Designing a minibinder against a SnoaL-like domain-containing protein

Target sequence: MVYHTIVKSIAVKNFEAVNTHDYESILKGCAPNIRHRFGGNHALGGTRNDKEALNKWFHRLGRLYPNLKLTVRDVWVKGWPHDTRVFIRWTAADKFADGTPYDNHGVHVIRLCWGKAVEIDANEDSQVVDKWLRAKMAEGVTEAGEPAIES

Starting binder sequence: QKFKNIEELKKALEEILEDAFYAYHHDDDHDHHHHHHHDDDDDEYENMLEFVDILAEAIEELINENDDYNVEEIVEEFKEEAFQ

Here is the predicted structure of the unmutated complex.
């Protein structure tokens, strides 16, 4: 199905945009009232319900994970342009300050309506994120301990 | 018939997606007693039109990168799947 092939290609490009901190290109593909959820009870968790809050969240992500590398492993697509579900399996890599490898994995579930993301449900190992954020607080990065950006 | 340029592709895709758009919305509009002169449907319709351009450009890129794809077969596939 060519439509699904196109959607998969766009999804991969959006994940690559995270790796280059090109959040503007990702947000252009989002509805103004985008609902974004990230797992965990911590600074990167909670729910955003608009593009402005999501932009703040992406910039926080970039500050807390300056060298984050996401790799898309699988993409599955269901539906038609008016209501499309995208399932993305991914892995993440970075390094702790002492050089220890950071590794994570997860699944994004994204709903698209006519090419605009209206829902993003980001599911990752929250214990691994929490460990990273605690390490960042120990380094003096106090933003890692702040409340989630919610709207 | 062959598509000679991206504008013909956009027009073909627009007809397909517009038909699907109205098929998707016809029951909601008929059941309401509200007037829809400048309604929320205008924003979704505009998103659909923008997505036509996005799809046409993506199809052109796909064909330019891979000789296995044929524009007429792609458009035909969209027609067949628009009502799934």
């Amino acid at each position: 199905m060519v439509y699904h092939t196109i959607v998969k290609s766009i999804a991969v490009k959006n994940f690559e945009a995270v790796n280059t901190h090109d959040y503007e290109s990702i947000l252009k593909g989002c509805a103004p009232n985008i609902r974004h959820r990230f797992g965990g009870n911590h600074a990167l968790g909670g729910t955003r319900n608009d593009k402005e809050a999501l932009n703040k969240w992406f910039h926080r992500l970039g500050r807390l994970y300056p060298n984050l590398k996401l790799t898309v492993r699988d993409v599955w697509v269901k539906g038609w342009p008016h209501d499309t579900r995208v399932f993305i399996r991914w892995t993440a890599a970075d390094k702790f300050a002492d050089g220890t490898p950071y590794d994570n994995h997860g699944v994004h579930v994204i709903r698209l309506c006519w090419g605009k993301a209206v829902e993003i449900d980001a599911n990752e190992d929250s214990q691994v994120v929490d460990k990273w954020l605690r390490a960042k607080m120990a380094e003096g990065v106090t933003e890692a301990g702040e409340p989630a950006i919610e709207s | 018939q062959k598509f000679k340029n991206i504008e013909e592709l956009k027009k073909a895709l627009e007809e397909i997606l517009e038909d699907a758009f109205y098929a998707y919305h016809h029951d909601d509009d008929h059941d309401h007693h509200h007037h829809h002169h400048h309604d929320d449907d205008d924003d979704e319709y505009e998103n659909m039109l923008e997505f036509v351009d996005i799809l046409a450009e993506a199809i052109e890129e796909l064909i330019n990168e891979n000789d296995d794809y044929n524009v007429e077969e792609i458009v035909e596939e969209f027609k067949e799947e628009a009502f799934q």

All structures and binding outcomes here are computational predictions, and none has been measured.

Mutant 1. The variant with Y to W at position 24, in the binder's first helix, shows reduced predicted binding. Y24 rests against the target's H82, and the larger indole reaches the target's W114 as well. However, binder L55 leaves the target's Y3, and binder E77 loses both the target's M1 and a hydrogen bond to its V2 backbone. These losses may outweigh the gain. The starting design remains the current lead.

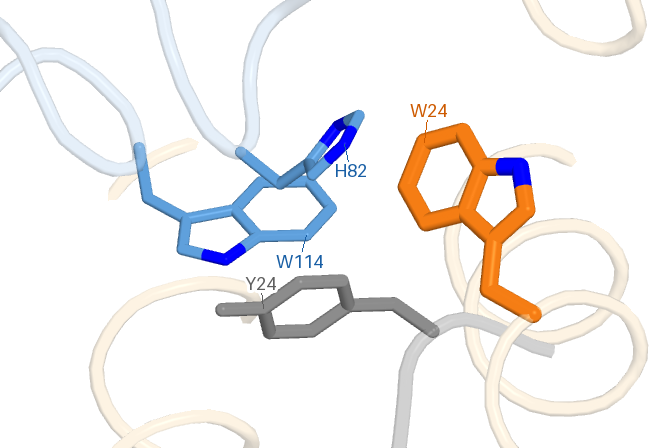
Y to W at binder position 24, with the old side chain in gray, the new one in orange and the target's H82 and W114 in blue. The close-ups each come from a single predicted structure, whose polar contacts are dashed; the description keeps to bonds found in a majority of the models.

Mutant 2. Changing M to V at position 48, in the second helix, weakens predicted binding. Both side chains touch the target's W114, but valine is shorter and branched, and may fit the ring less well. Binder Q84 picks up the target's W80, while binder L55, E77 and F78 each lose a contact. The mutation is dropped.

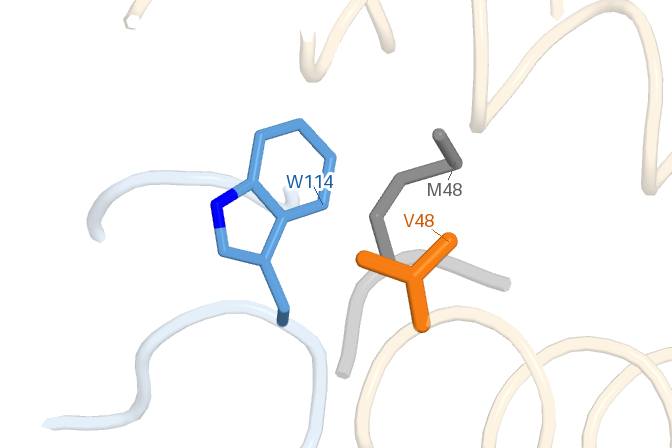
M to V at binder position 48, beside the target's W114.

Mutant 3. If M to I at position 48 and F to Y at position 78 are made together, binding is likely to be much poorer. In the current lead, M48 lies against the target's W114, and F78, in the third helix, against its V2, Y3 and W80. The mutant yields no reliable bound model. A branched side chain at 48 or a hydroxyl in the nonpolar patch around 78 could be responsible, and neither is kept.

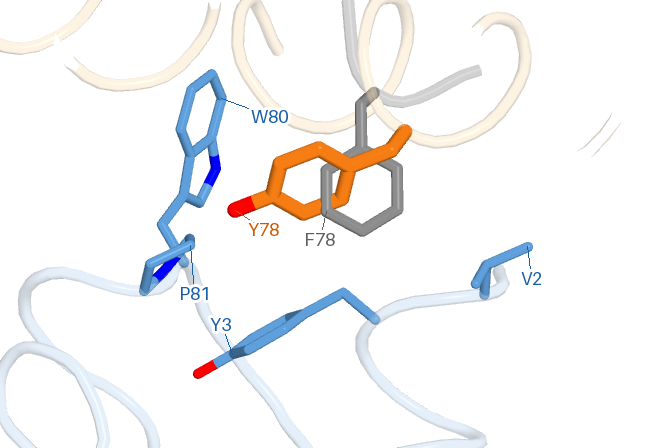
F to Y at binder position 78, with the target's V2, Y3, W80 and P81.

Mutant 4. For D to R at position 29 together with F to L at position 51, the predicted binding verdict is favorable. Position 29 lies in a loop and makes no lasting target contact with either side chain. In the second helix, L51 keeps the target's P81, W114 and G115 but gives up its Y3. Leucine may fit more comfortably, although the charge reversal at 29 could also matter, so neither can take the credit alone. This mutant becomes the current lead.

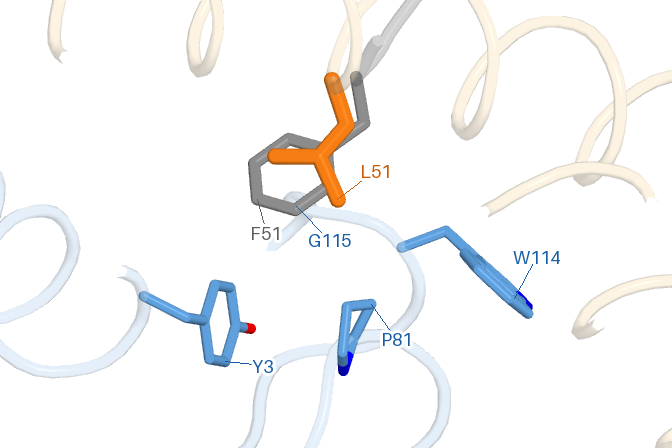
F to L at binder position 51, with the target's Y3, P81, W114 and G115.

Mutant 5. The variant with Y to D at position 24 and E to Y at position 50 shows sharply reduced predicted binding. D24 still touches the target's H82, though with no ring to offer. In the second helix, E50 forms a salt bridge with the target's K116, which Y50 replaces with packing against the target's G115 and K116. Losing either the ring or the charge pair could be costly, and both mutations are dropped.

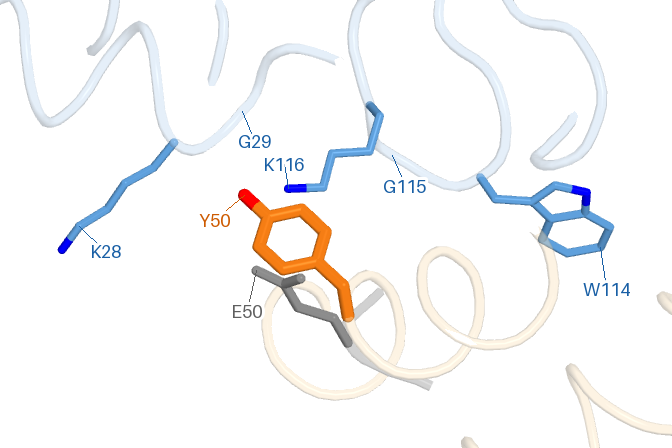
E to Y at binder position 50, with target residues including W114, G115 and K116.

Mutant 6. Changing L to M at position 55, in the second helix, weakens predicted binding. Both side chains lie against the target's Y3 and I6. Nearby, binder E77 loses its hydrogen bond to the target's V2 backbone, while binder E81 gains bonds to the backbone of V2 and Y3. The contacts give no clear explanation, though flexible methionine may fit less snugly than leucine. L55 stays.

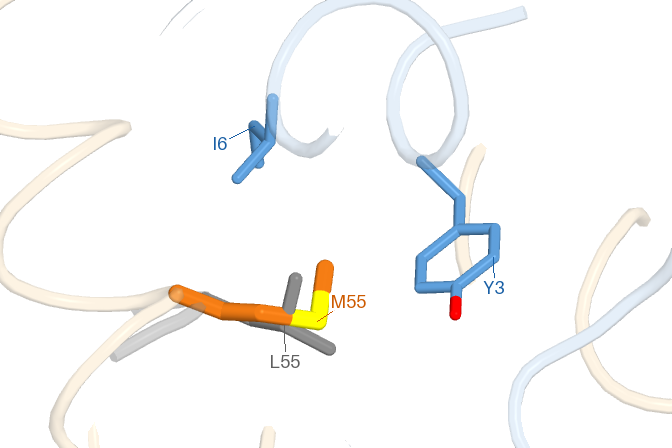
L to M at binder position 55, with the target's Y3 and I6.

Mutant 7. If Y to H at position 24 is made, binding is likely to be comparable. Histidine meets the target's H82 just as tyrosine does, and no other contact changes. A smaller aromatic ring appears sufficient here, but with no advantage the current lead keeps Y24.

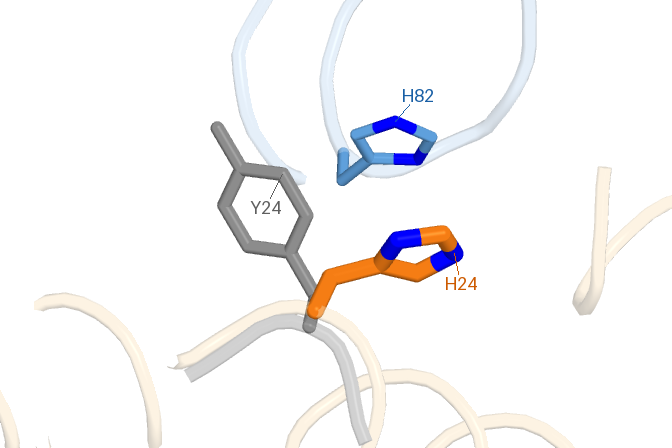
Y to H at binder position 24, beside the target's H82.

Mutant 8. For I to E at position 74, in the third helix, the predicted binding verdict is unfavorable. Glutamate still touches the target's V2, but brings a charge to a nonpolar partner. Binder F78 loses V2, and binder E77 loses the target's M1 and its hydrogen bond to the V2 backbone. This suggests that I74 helps seat the target's N-terminus, and it is retained.

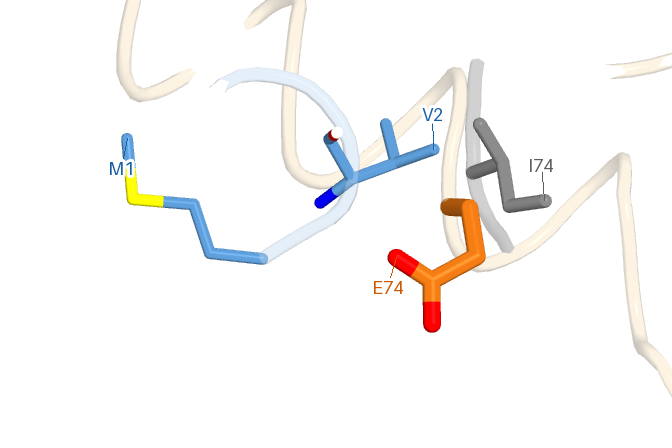
I to E at binder position 74, with the target's M1 and V2.

Mutant 9. The variant with A to S at position 20, in the first helix, shows improved predicted binding. Alanine only grazes the target's W114, whereas serine forms a hydrogen bond with the target's W80. Binder F78 also regains W80 as binder Q84 lets go of it. The small hydroxyl probably helps by supplying a polar partner while adding little bulk. This mutant becomes the current lead.

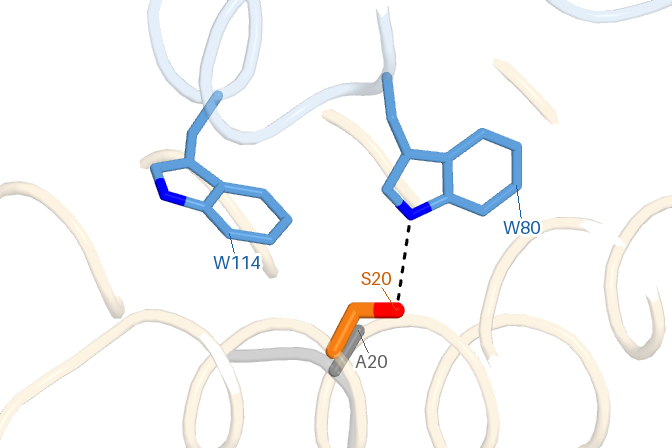
A to S at binder position 20, with the target's W80 and W114.

Mutant 10. Changing N to D at position 47, in the second helix, has essentially no effect on predicted binding. Both side chains rest against the target's K116. A negative charge beside lysine could be attractive, but no new salt bridge appears in the model. N47 stays.

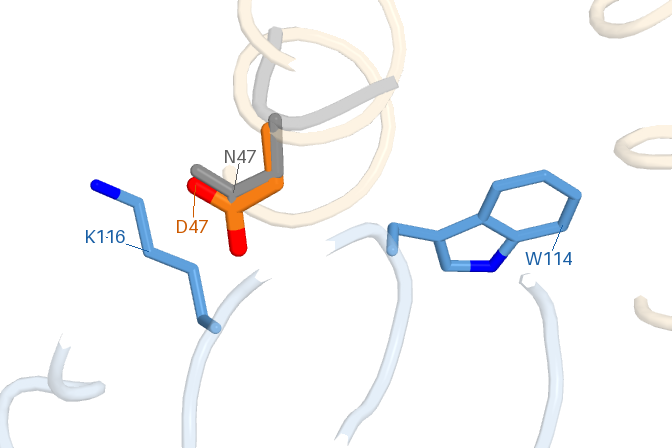
N to D at binder position 47, with the target's W114 and K116.

Mutant 11. If L to M at position 55 is made on the lead that now carries S20, binding is likely to be much poorer. Methionine again keeps the target's Y3 and I6. However, binder S20 loses its hydrogen bond to the target's W80, binder Y69 leaves the target's V2, and binder E77 leaves its M1. A salt bridge gained between binder E61 and the target's K13 apparently cannot compensate. Methionine may shift how the binder sits, and it is dropped.

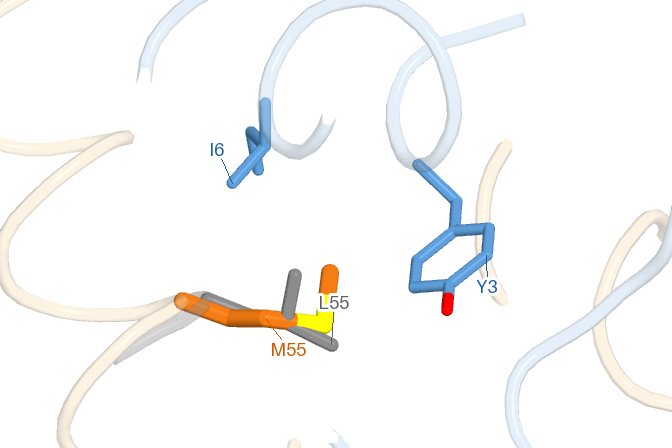
L to M at binder position 55, beside the target's Y3 and I6.

Mutant 12. For E to H at position 44 together with E to D at position 61, both in the second helix, the predicted binding verdict is neutral. H44 keeps the target's W114 and adds its C113, while binder H25 gains a hydrogen bond to W114. The shorter D61 loses what was only a glancing contact with the target's K13. The effects may be small or may cancel, and neither mutation is kept.

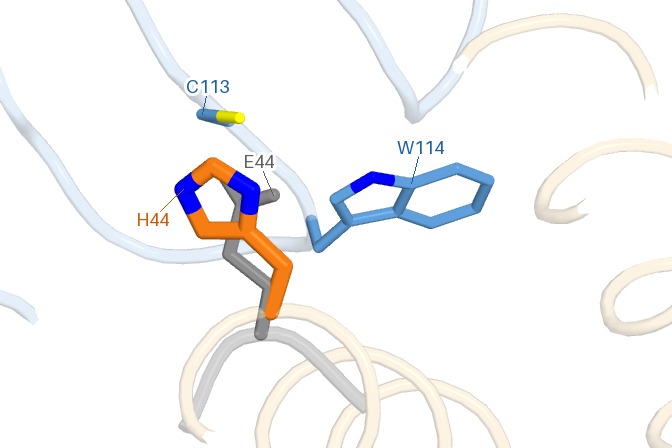
E to H at binder position 44, with the target's C113 and W114.

Mutant 13. The variant with F to M at position 78 shows reduced predicted binding. Phenylalanine spans the target's V2, Y3 and W80, whereas methionine only brushes W80. Binder Y69 and E77 also lose their hold on the target's first two residues. The broad, rigid ring seems to bridge this patch in a way that a slender chain cannot, and F78 stays.

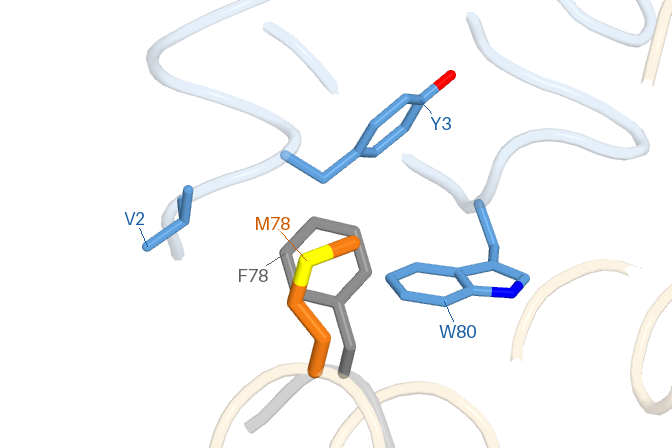
F to M at binder position 78, with the target's V2, Y3 and W80.

Mutant 14. Changing Y to Q at position 69, in the loop before the third helix, greatly weakens predicted binding. Tyrosine covers the target's V2, while glutamine makes no persistent contact. Farther away, the hydrogen bond from binder S20 to the target's W80 disappears, and binder L51 and L55 lose the target's P81 and Y3, respectively. The ring may therefore help position the whole interface. Y69 stays.

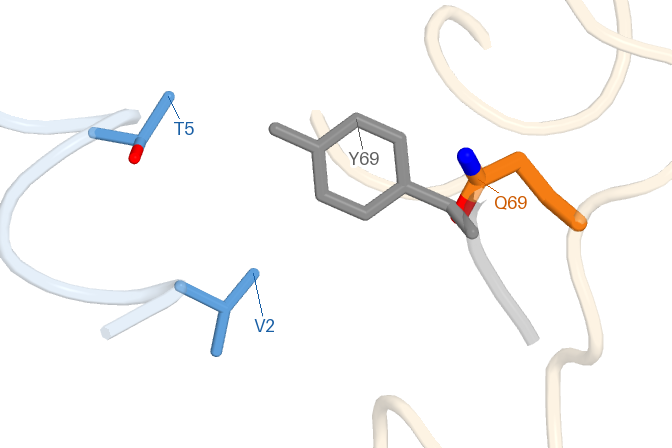
Y to Q at binder position 69, with the target's V2 and T5.

Mutant 15. If Y to W at position 24 and L to M at position 55 are made together, binding is likely to be poorer. W24 keeps the target's H82, and M55 its Y3 and I6. As in mutant 11, binder S20 loses the target's W80 and binder Y69 loses its V2. Since M55 alone does badly on this same lead, it is the likelier cause. Neither mutation is kept.

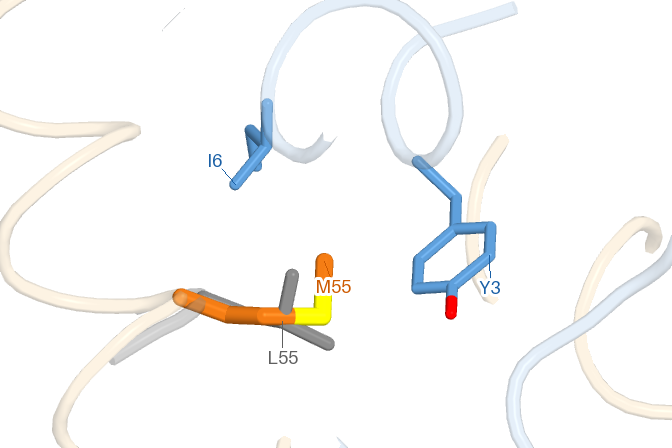
L to M at binder position 55, shown with the target's Y3 and I6.

Mutant 16. For E to M at position 44, the predicted binding verdict is neutral. Methionine lies against the target's W114, as glutamate does. Binder L17 and H25 also gain contacts with W114, and binder A82 with the target's W80, yet these bring no clear benefit. Position 44 appears not to need its charge, and the current lead is unchanged.

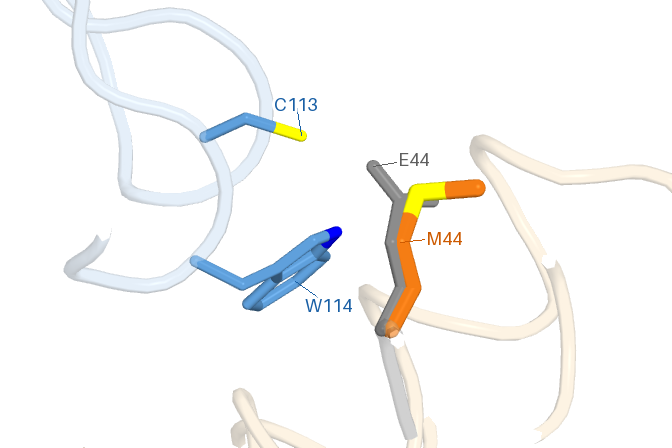
E to M at binder position 44, with the target's C113 and W114.

Mutant 17. The variant with L to R at position 51 shows drastically reduced predicted binding. Leucine nestles against the target's P81, W114 and G115, but with arginine no dependable complex is predicted. A long, charged side chain probably suits this nonpolar site poorly, especially with the target's positive K116 nearby. L51 stays.

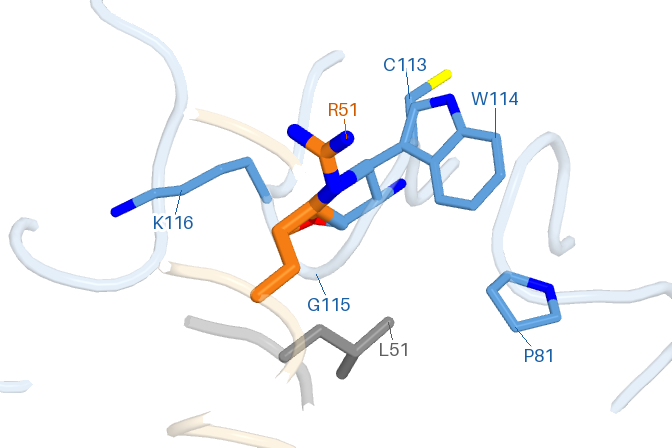
L to R at binder position 51, with the target's P81, C113, W114, G115 and K116.

Mutant 18. Combining Y to W at position 24 with N to D at position 47 leaves predicted binding about the same. W24 retains the target's H82, D47 retains its K116, and nothing else shifts. Because D47 alone is neutral, tryptophan seems tolerated here, and its cost in mutant 1 may depend on the surrounding sequence. Neither mutation is adopted.

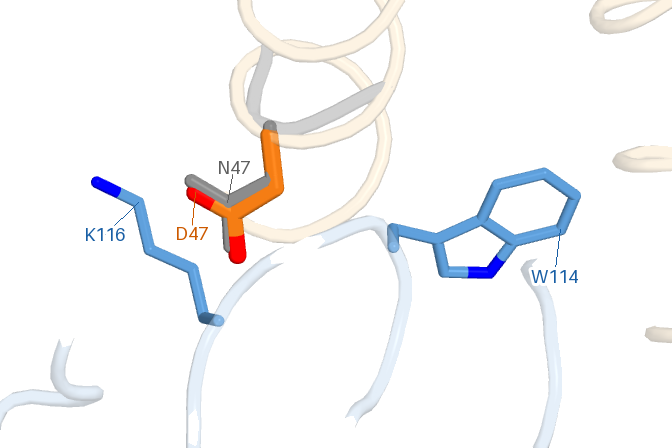
N to D at binder position 47, beside the target's W114 and K116.

The best design overall is mutant 9, which carries A to S at position 20, D to R at position 29 and F to L at position 51. Its interface is modelled with confidence, and its predicted binding is far better than that of the starting design.

Final binder sequence: QKFKNIEELKKALEEILEDSFYAYHHDDRHDHHHHHHHDDDDDEYENMLELVDILAEAIEELINENDDYNVEEIVEEFKEEAFQ

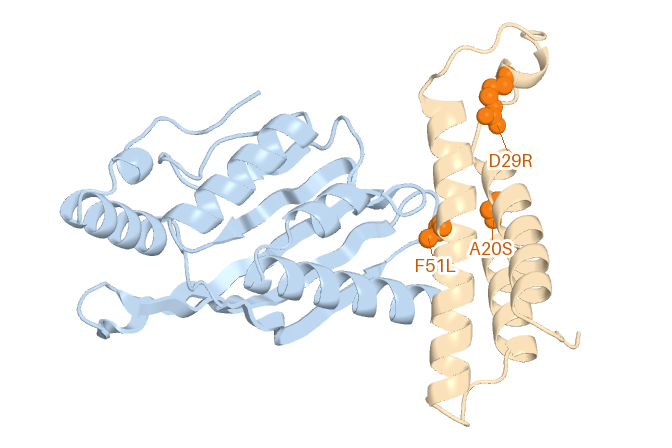
The whole final complex, with the target in pale blue, the binder in pale orange and the side chains that differ from the start as orange spheres.

The predictions favor a binder that covers two adjoining, largely nonpolar patches. At the target's N-terminal V2, Y3 and I6, they favor leucine at binder position 55, isoleucine at 74 and aromatic rings at 69 and 78, with F78 also reaching the target's W80. Binder E77 adds a hydrogen bond to the target's V2 backbone. At the target's P81, W114 and G115, they favor a hydrophobic residue at binder position 51, leucine in the best design, with M48 and F21 against W114.

Among polar contacts, the predictions favor serine at binder position 20, bonded to the target's W80. The salt bridge from binder E50 to the target's K116 looks worth keeping, although it is never tested alone. Binder positions 44 and 47 are more forgiving, and position 24 accepts tyrosine or histidine against the target's H82, with tryptophan less dependable. The predictions argue against arginine at 51, glutamate at 74, valine at 48, methionine at 55 or 78, and glutamine in place of the ring at 69.